Researcher: The target is thioredoxin-dependent peroxiredoxin: MKSAPAFSLKNQDSKMVSLSDYDGQWLLLYFYPKDDTPGCTKEACNFRDWKEYLAEKGLEVVGISKDSPQSHSKFAQKHKLNFTLLSDPDAVVIKAYEAYGEKKMFGKTYLGIKRNSYLIDPKGQIVKSYLNVNPSKHISEITKDFENFIQN

The starting nanobody, numbered sequentially along its chain, is: QVQLVESGGGLVQAGGSLRLSCAASGFTFGIIVMGWYRQAPGKEREFVAAINWSTGNAYYADSVKGRFTISRDNAKNTVYLQMNSLKPEDTAVYYCAVRARTSSTGVSAEKYWGQGTQVTVSS

Predicted structure:
Amino acid sequence: MKSAPAFSLKNQDSKMVSLSDYDGQWLLLYFYPKDDTPGCTKEACNFRDWKEYLAEKGLEVVGISKDSPQSHSKFAQKHKLNFTLLSDPDAVVIKAYEAYGEKKMFGKTYLGIKRNSYLIDPKGQIVKSYLNVNPSKHISEITKDFENFIQN
Amino acid sequence: QVQLVESGGGLVQAGGSLRLSCAASGFTFGIIVMGWYRQAPGKEREFVAAINWSTGNAYYADSVKGRFTISRDNAKNTVYLQMNSLKPEDTAVYYCAVRARTSSTGVSAEKYWGQGTQVTVSS
């Protein structure tokens, strides 16, 4: 698989977090359009609810959007999110992961963040990409796939 | 306050073995992962091996797989690197690294580095 693009971004506490901080750990890196919107909240709350199980299996979860660290902090506090959110206001990392592109609404085309996720192994390699995910089904999809990966 | 103390480096002939140790102290909330990196003169620091603290699962760079073994002693917050079949290419400063929680909730974590220990493999 391909090496995951590096990043160094501020989390919801305004502390820098880099991809290399996750060396030796399985990482699910997911991209979402905007804090505190219905689909993004459902996705985040599903990850929150499964966090303990995923952590016991050795999988860390990190979310990325363009929102500020302050927005992430409010979002995490409001929904009691228990995992890292990273701020990419210029979409540099989002674009490097190819999670930025054309979206259509009512016949209009505009640029936006695609709801993609990437399963990254402890050596920083993307072993699976999830494109345009359904927030309602994504957690079970990831859980099944990850359990298969750690059996090897 | 957080400290990592490496030991076990030294000079060894090709084909020989060394065992590195790294003891971590000053943590309040626990270790997530510990591991080893190395840096040869004129090269960038590279990943060698890591162990997940809760699961015990180990991960290795391709260049050391089958020759190096990482292990842990949870009671002593210590990680070990057994290095067998050493080659001159393994000559480097070896750095211990730890990712540890900085809050009781487990959301915040930081990465800490040791000062390094020299490993020299002569031909």

Modeller: All the structures and binding effects discussed here are computed, not measured.

Researcher: The binder's R99, in CDR3, packs against target D21 and Y22 and hydrogen-bonds to Y22, Q25 and the D21 backbone. Does R99L weaken binding?

Modeller: Yes, it is predicted to, and no reliable pose emerges. Leucine cannot make arginine's side-chain hydrogen bonds, which probably anchor the loop. The starting design remains the reference.

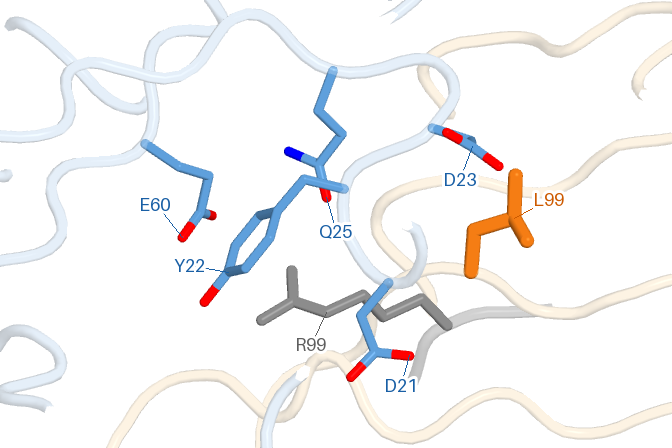
R99L beside target D21, Y22 and Q25, with the old side chain gray, the new one orange and target residues blue. The close-ups each come from a single predicted structure, whose polar contacts are dashed; the discussion ignores those that don't recur across predictions.

Researcher: Take S54D/R99P/V107I. Besides R99's contacts, binder S54 grazes target A55, and binder V107 rests on target N82. True or false: this mutant no longer binds as well as the reference.

Modeller: True, it is predicted to bind less well, and its placement is uncertain. Losing R99 again could be enough, though the three effects cannot be separated.

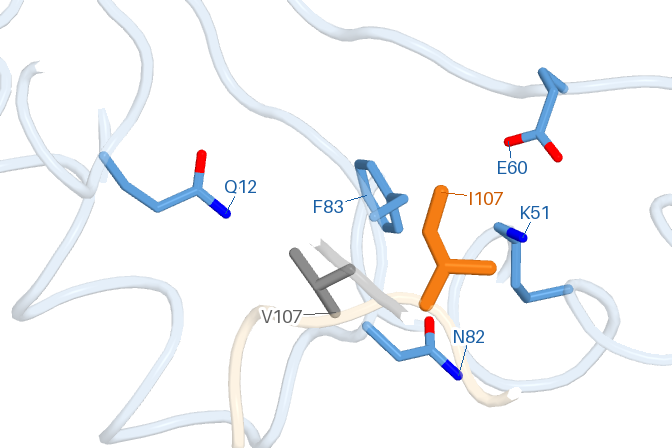
V107I near target K51, N82 and F83.

Researcher: In CDR2, A50 lightly touches target D23 and G24, N52 brushes target G58, and S54 brushes target A55. Does A50S/N52L/S54V favour binding or disfavour it?

Modeller: The prediction favours it strongly, and this becomes the reference. The pose shifts, and S50 packs on target G24 and hydrogen-bonds to its backbone, while L52 and V54 make only light contacts. Binder N57 gains a hydrogen bond to the target's I150 backbone, F47 packs on G24, and Y37 trades its bond to D23's side chain for one to the backbone. Binder S108 loses target D13, and R99 stops packing on Y22. The new backbone bonds plausibly help, but no single substitution can take the credit.

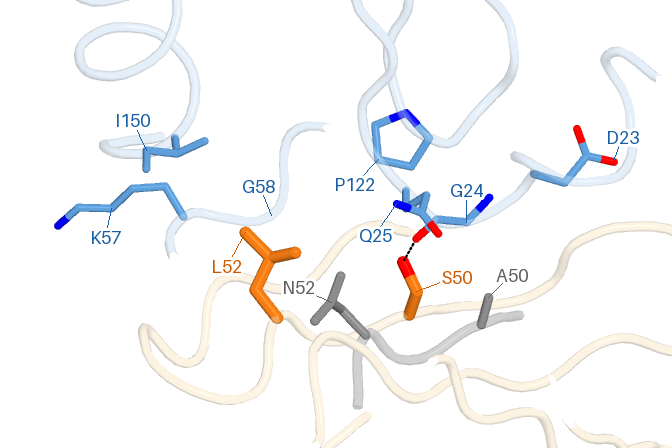
A50S and N52L near target D23, G24, K57, G58 and I150.

Researcher: T105, in CDR3, only skims target E52. Does T105G improve binding, or is it a liability?

Modeller: It improves predicted binding and is carried forward. G105 makes no lasting contact, but binder R101 now packs on target E52 and forms a salt bridge with it. Glycine may give the loop the room or flexibility for that pairing. Binder V33 and V107 lose contacts with target Q25 and K51, respectively.

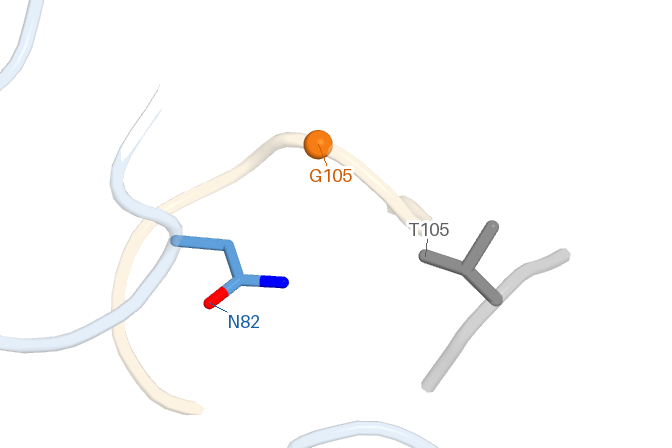
T105G with target N82.

Researcher: Binder I32 grazes target A55 and G58, T55 grazes target I150, and R101 pairs with target E52. Would ordering I32S/T55I/R101A give me a better binder?

Modeller: No, a much worse one is expected. S32 only brushes A55, and I55 packs on target K57, but A101 has no steady partner. Binder N57 and R99 also lose packing on I150 and Q25. The missing salt bridge is a suspect, though the other substitutions may contribute.

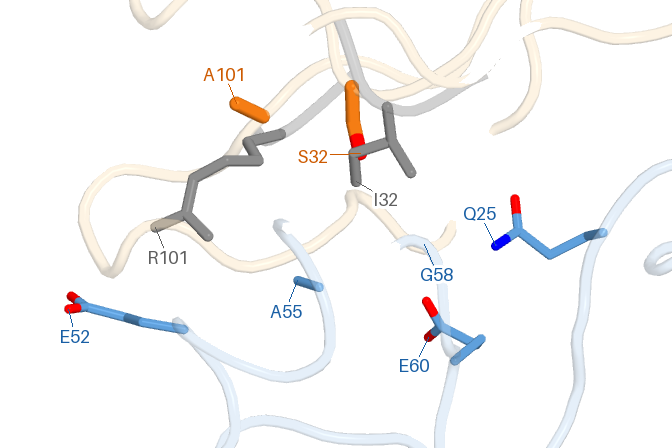
R101A and I32S near target E52, A55 and G58.

Researcher: Y59, in CDR2, hydrogen-bonds to target W26 and packs against W26 and P122. Does Y59R weaken binding?

Modeller: Yes, severely, in the prediction. The binder adopts a different pose, where R59 packs on target Y53 and forms a salt bridge with E56, but lies near the like-charged K57. A new salt bridge apparently cannot replace tyrosine's fit against the tryptophan and proline rings.

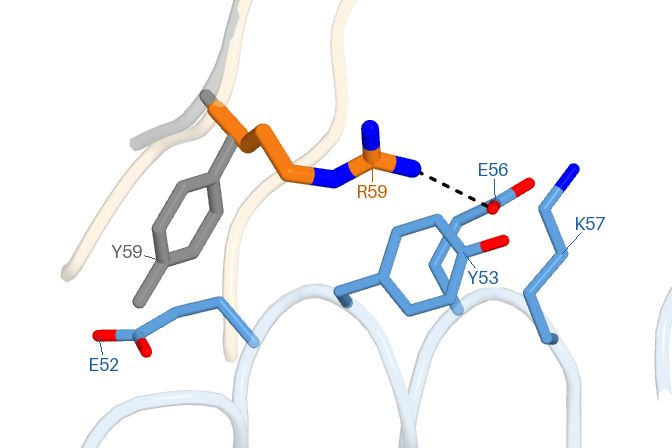
Y59R with target Y53, E56 and K57.

Researcher: Binder S50 bonds to the target's G24 backbone, V54 skims target E56, and S108 now hydrogen-bonds to target E60. True or false: S50L/V54Y/S108N no longer binds as well as the reference.

Modeller: True, predicted binding is far poorer, with no dependable pose. Leucine lacks serine's hydroxyl and may be too bulky against G24, but the larger residues at 54 and 108 could also be responsible.

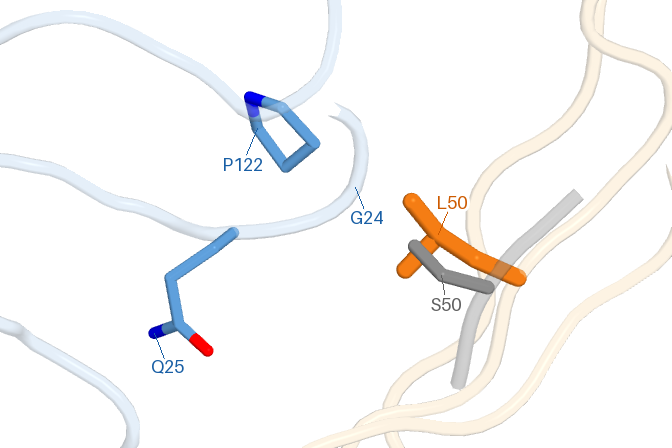
S50L near target G24, Q25 and P122.

Researcher: In the current reference, binder L52 packs on target W26 and I150. Does L52N, restoring the original residue, favour binding or disfavour it?

Modeller: The prediction disfavours it heavily, and the model cannot place the binder with confidence. This isolates one of the earlier CDR2 substitutions and shows that leucine matters in this background. Asparagine is similar in size but polar, so it probably suits those hydrophobic neighbours poorly.

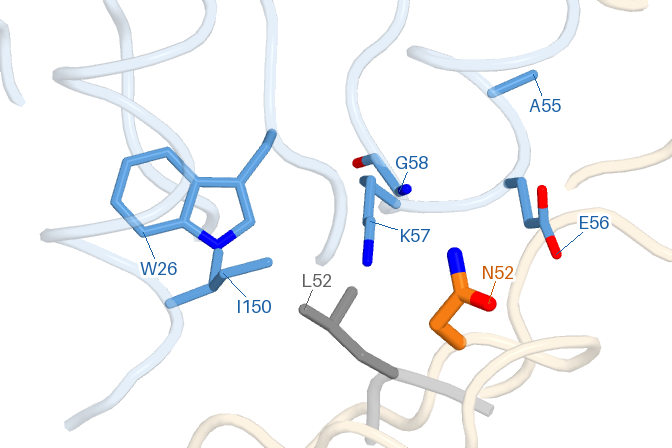
L52N near target W26, K57, G58 and I150.

Researcher: Binder N57 packs on target I150 and hydrogen-bonds to its backbone. Does N57D improve binding, or is it a liability?

Modeller: It is a serious predicted liability, leaving no convincing pose. Aspartate keeps the shape but swaps the amide's hydrogen-bond donor for a negative charge, so the donor may be what the target backbone needs.

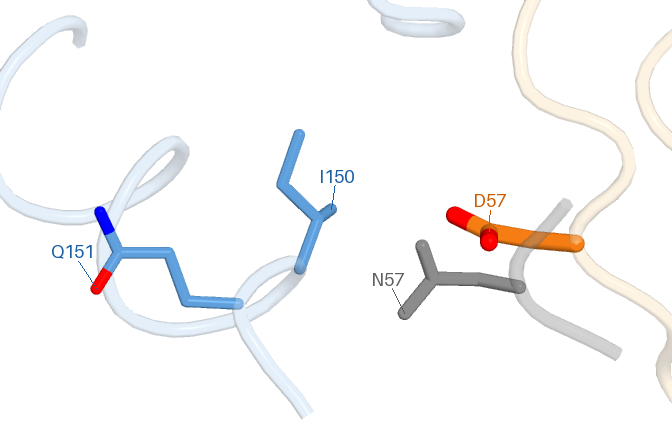
N57D beside target I150 and Q151.

Researcher: N57Q/Y59L/R101Y changes the binder residues touching target I150, W26 and P122, and E52. Would ordering it give me a better binder?

Modeller: No, it is predicted to be far worse, without a settled pose. Glutamine lengthens the amide's reach, leucine removes the ring and hydroxyl, and tyrosine removes the charge. Any of these could be responsible.

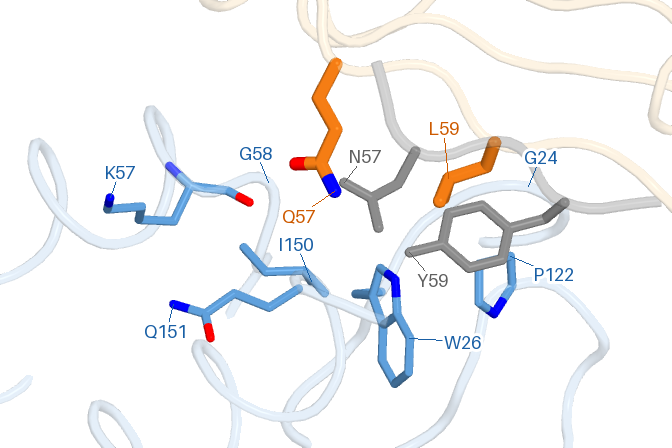
Y59L and N57Q near target W26, P122 and I150.

Researcher: Back to binder N57 and its hold on target I150. Does N57L weaken binding?

Modeller: Yes, by a large predicted margin. L57 only grazes I150. Binder V33 regains target Q25, but R101 loses E52 and K111 loses its bond to the D23 backbone. With aspartate also faring badly, the position seems to need asparagine's hydrogen bonding, even beside a hydrophobic residue.

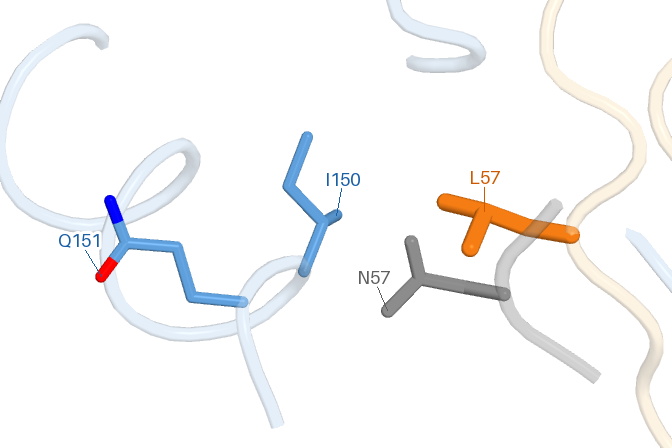
N57L beside target I150 and Q151.

Researcher: Binder R101 packs on target E52 and forms a salt bridge with it. True or false: with R101L alone, the binder no longer binds as well as the reference.

Modeller: True, it is expected to bind much less well. L101 finds no stable contact, while binder R99 loses packing on target Q25 and K111 loses its bond to the D21 backbone. The arginine may therefore both pair with E52 and steady the rest of CDR3.

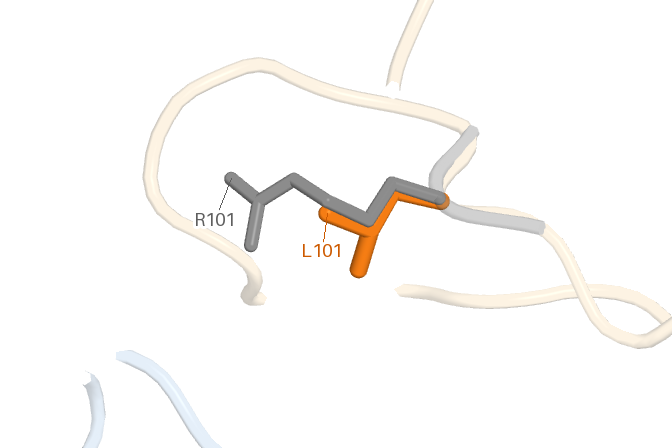
R101L, with no target residue close enough to be drawn.

Researcher: K111, in CDR3, hydrogen-bonds to the backbone of target D21 and D23. Does K111N favour binding or disfavour it?

Modeller: The prediction disfavours it. N111 only brushes D21, probably because it is too short to bridge both sites. Binder E110 gains a salt bridge with target K15, which does not make up the difference.

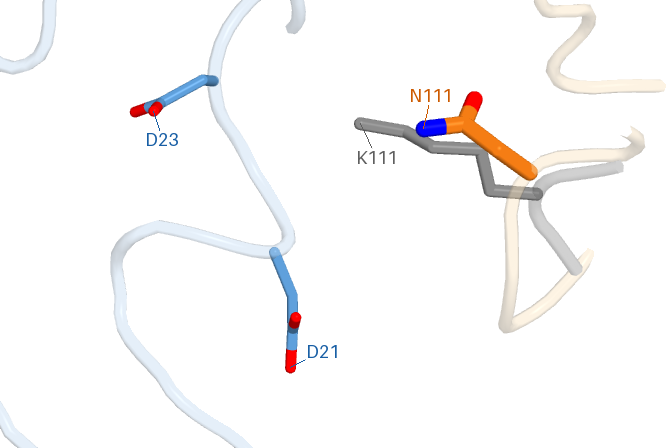
K111N beside target D21 and D23.

Researcher: Binder I32 lightly touches target A55 and G58, R101 pairs with E52, and K111 bonds to D21 and D23. Does I32D/R101K/K111R improve binding, or is it a liability?

Modeller: It is a major liability in the model, which finds no trustworthy pose. Both positive charges survive, though with altered geometry, and aspartate brings a charge beside small, uncharged target residues. Either could hurt, so this does not show whether lysine and arginine are interchangeable here.

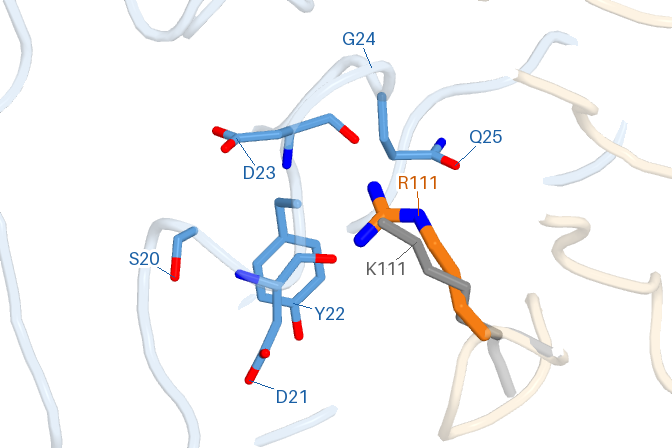
K111R near target S20, D21, Y22 and D23.

Researcher: I32, in CDR1, makes only that glancing contact with target A55 and G58. Would ordering I32M give me a better binder?

Modeller: Yes, a better one is predicted, and it becomes the reference. M32 packs on both residues, and binder V54 now packs on target E56. Methionine's longer, flexible side chain probably reaches a surface that branched isoleucine only skims.

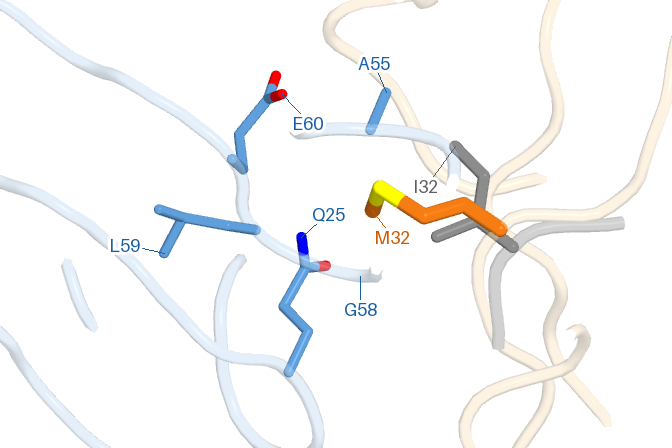
I32M near target A55, G58 and L59.

Researcher: Which design is best overall, and what does this target want?

Modeller: The best carries I32M/A50S/N52L/S54V/T105G and is predicted to bind far better than the start, with a confidently modelled interface: QVQLVESGGGLVQAGGSLRLSCAASGFTFGIMVMGWYRQAPGKEREFVASILWVTGNAYYADSVKGRFTISRDNAKNTVYLQMNSLKPEDTAVYYCAVRARTSSGGVSAEKYWGQGTQVTVSS

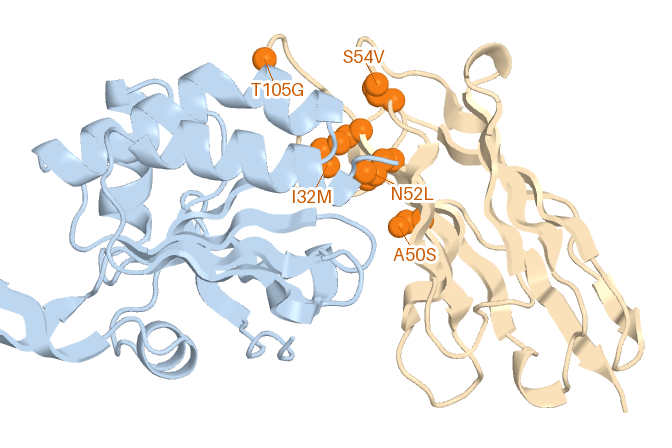
The final complex, with the target pale blue, the binder pale orange and side chains that differ from the start as orange spheres.

Modeller: The predictions favour hydrogen bonds to the target's backbone: binder R99 and K111 reach D21, K111 and Y37 reach D23, S50 reaches G24, and N57 reaches I150. Long, positive side chains suit 99 and 111, a small hydroxyl fits at 50, and asparagine suits 57. They also favour hydrophobic packing, with binder L52 on target W26, Y59 on W26 and P122, and M32 on A55 and G58. In the framework, F47 covers target D23 and G24 and D62 pairs with K123, though neither is varied.

Glycine at 105 and arginine at 101 are favoured too, although the salt bridge to target E52 is not among the final model's main contacts. The predictions argue against leucine in place of the polar residues at 57, 99 or 101, a negative charge at 57, asparagine at 52 or 111, and arginine in place of the ring at 59.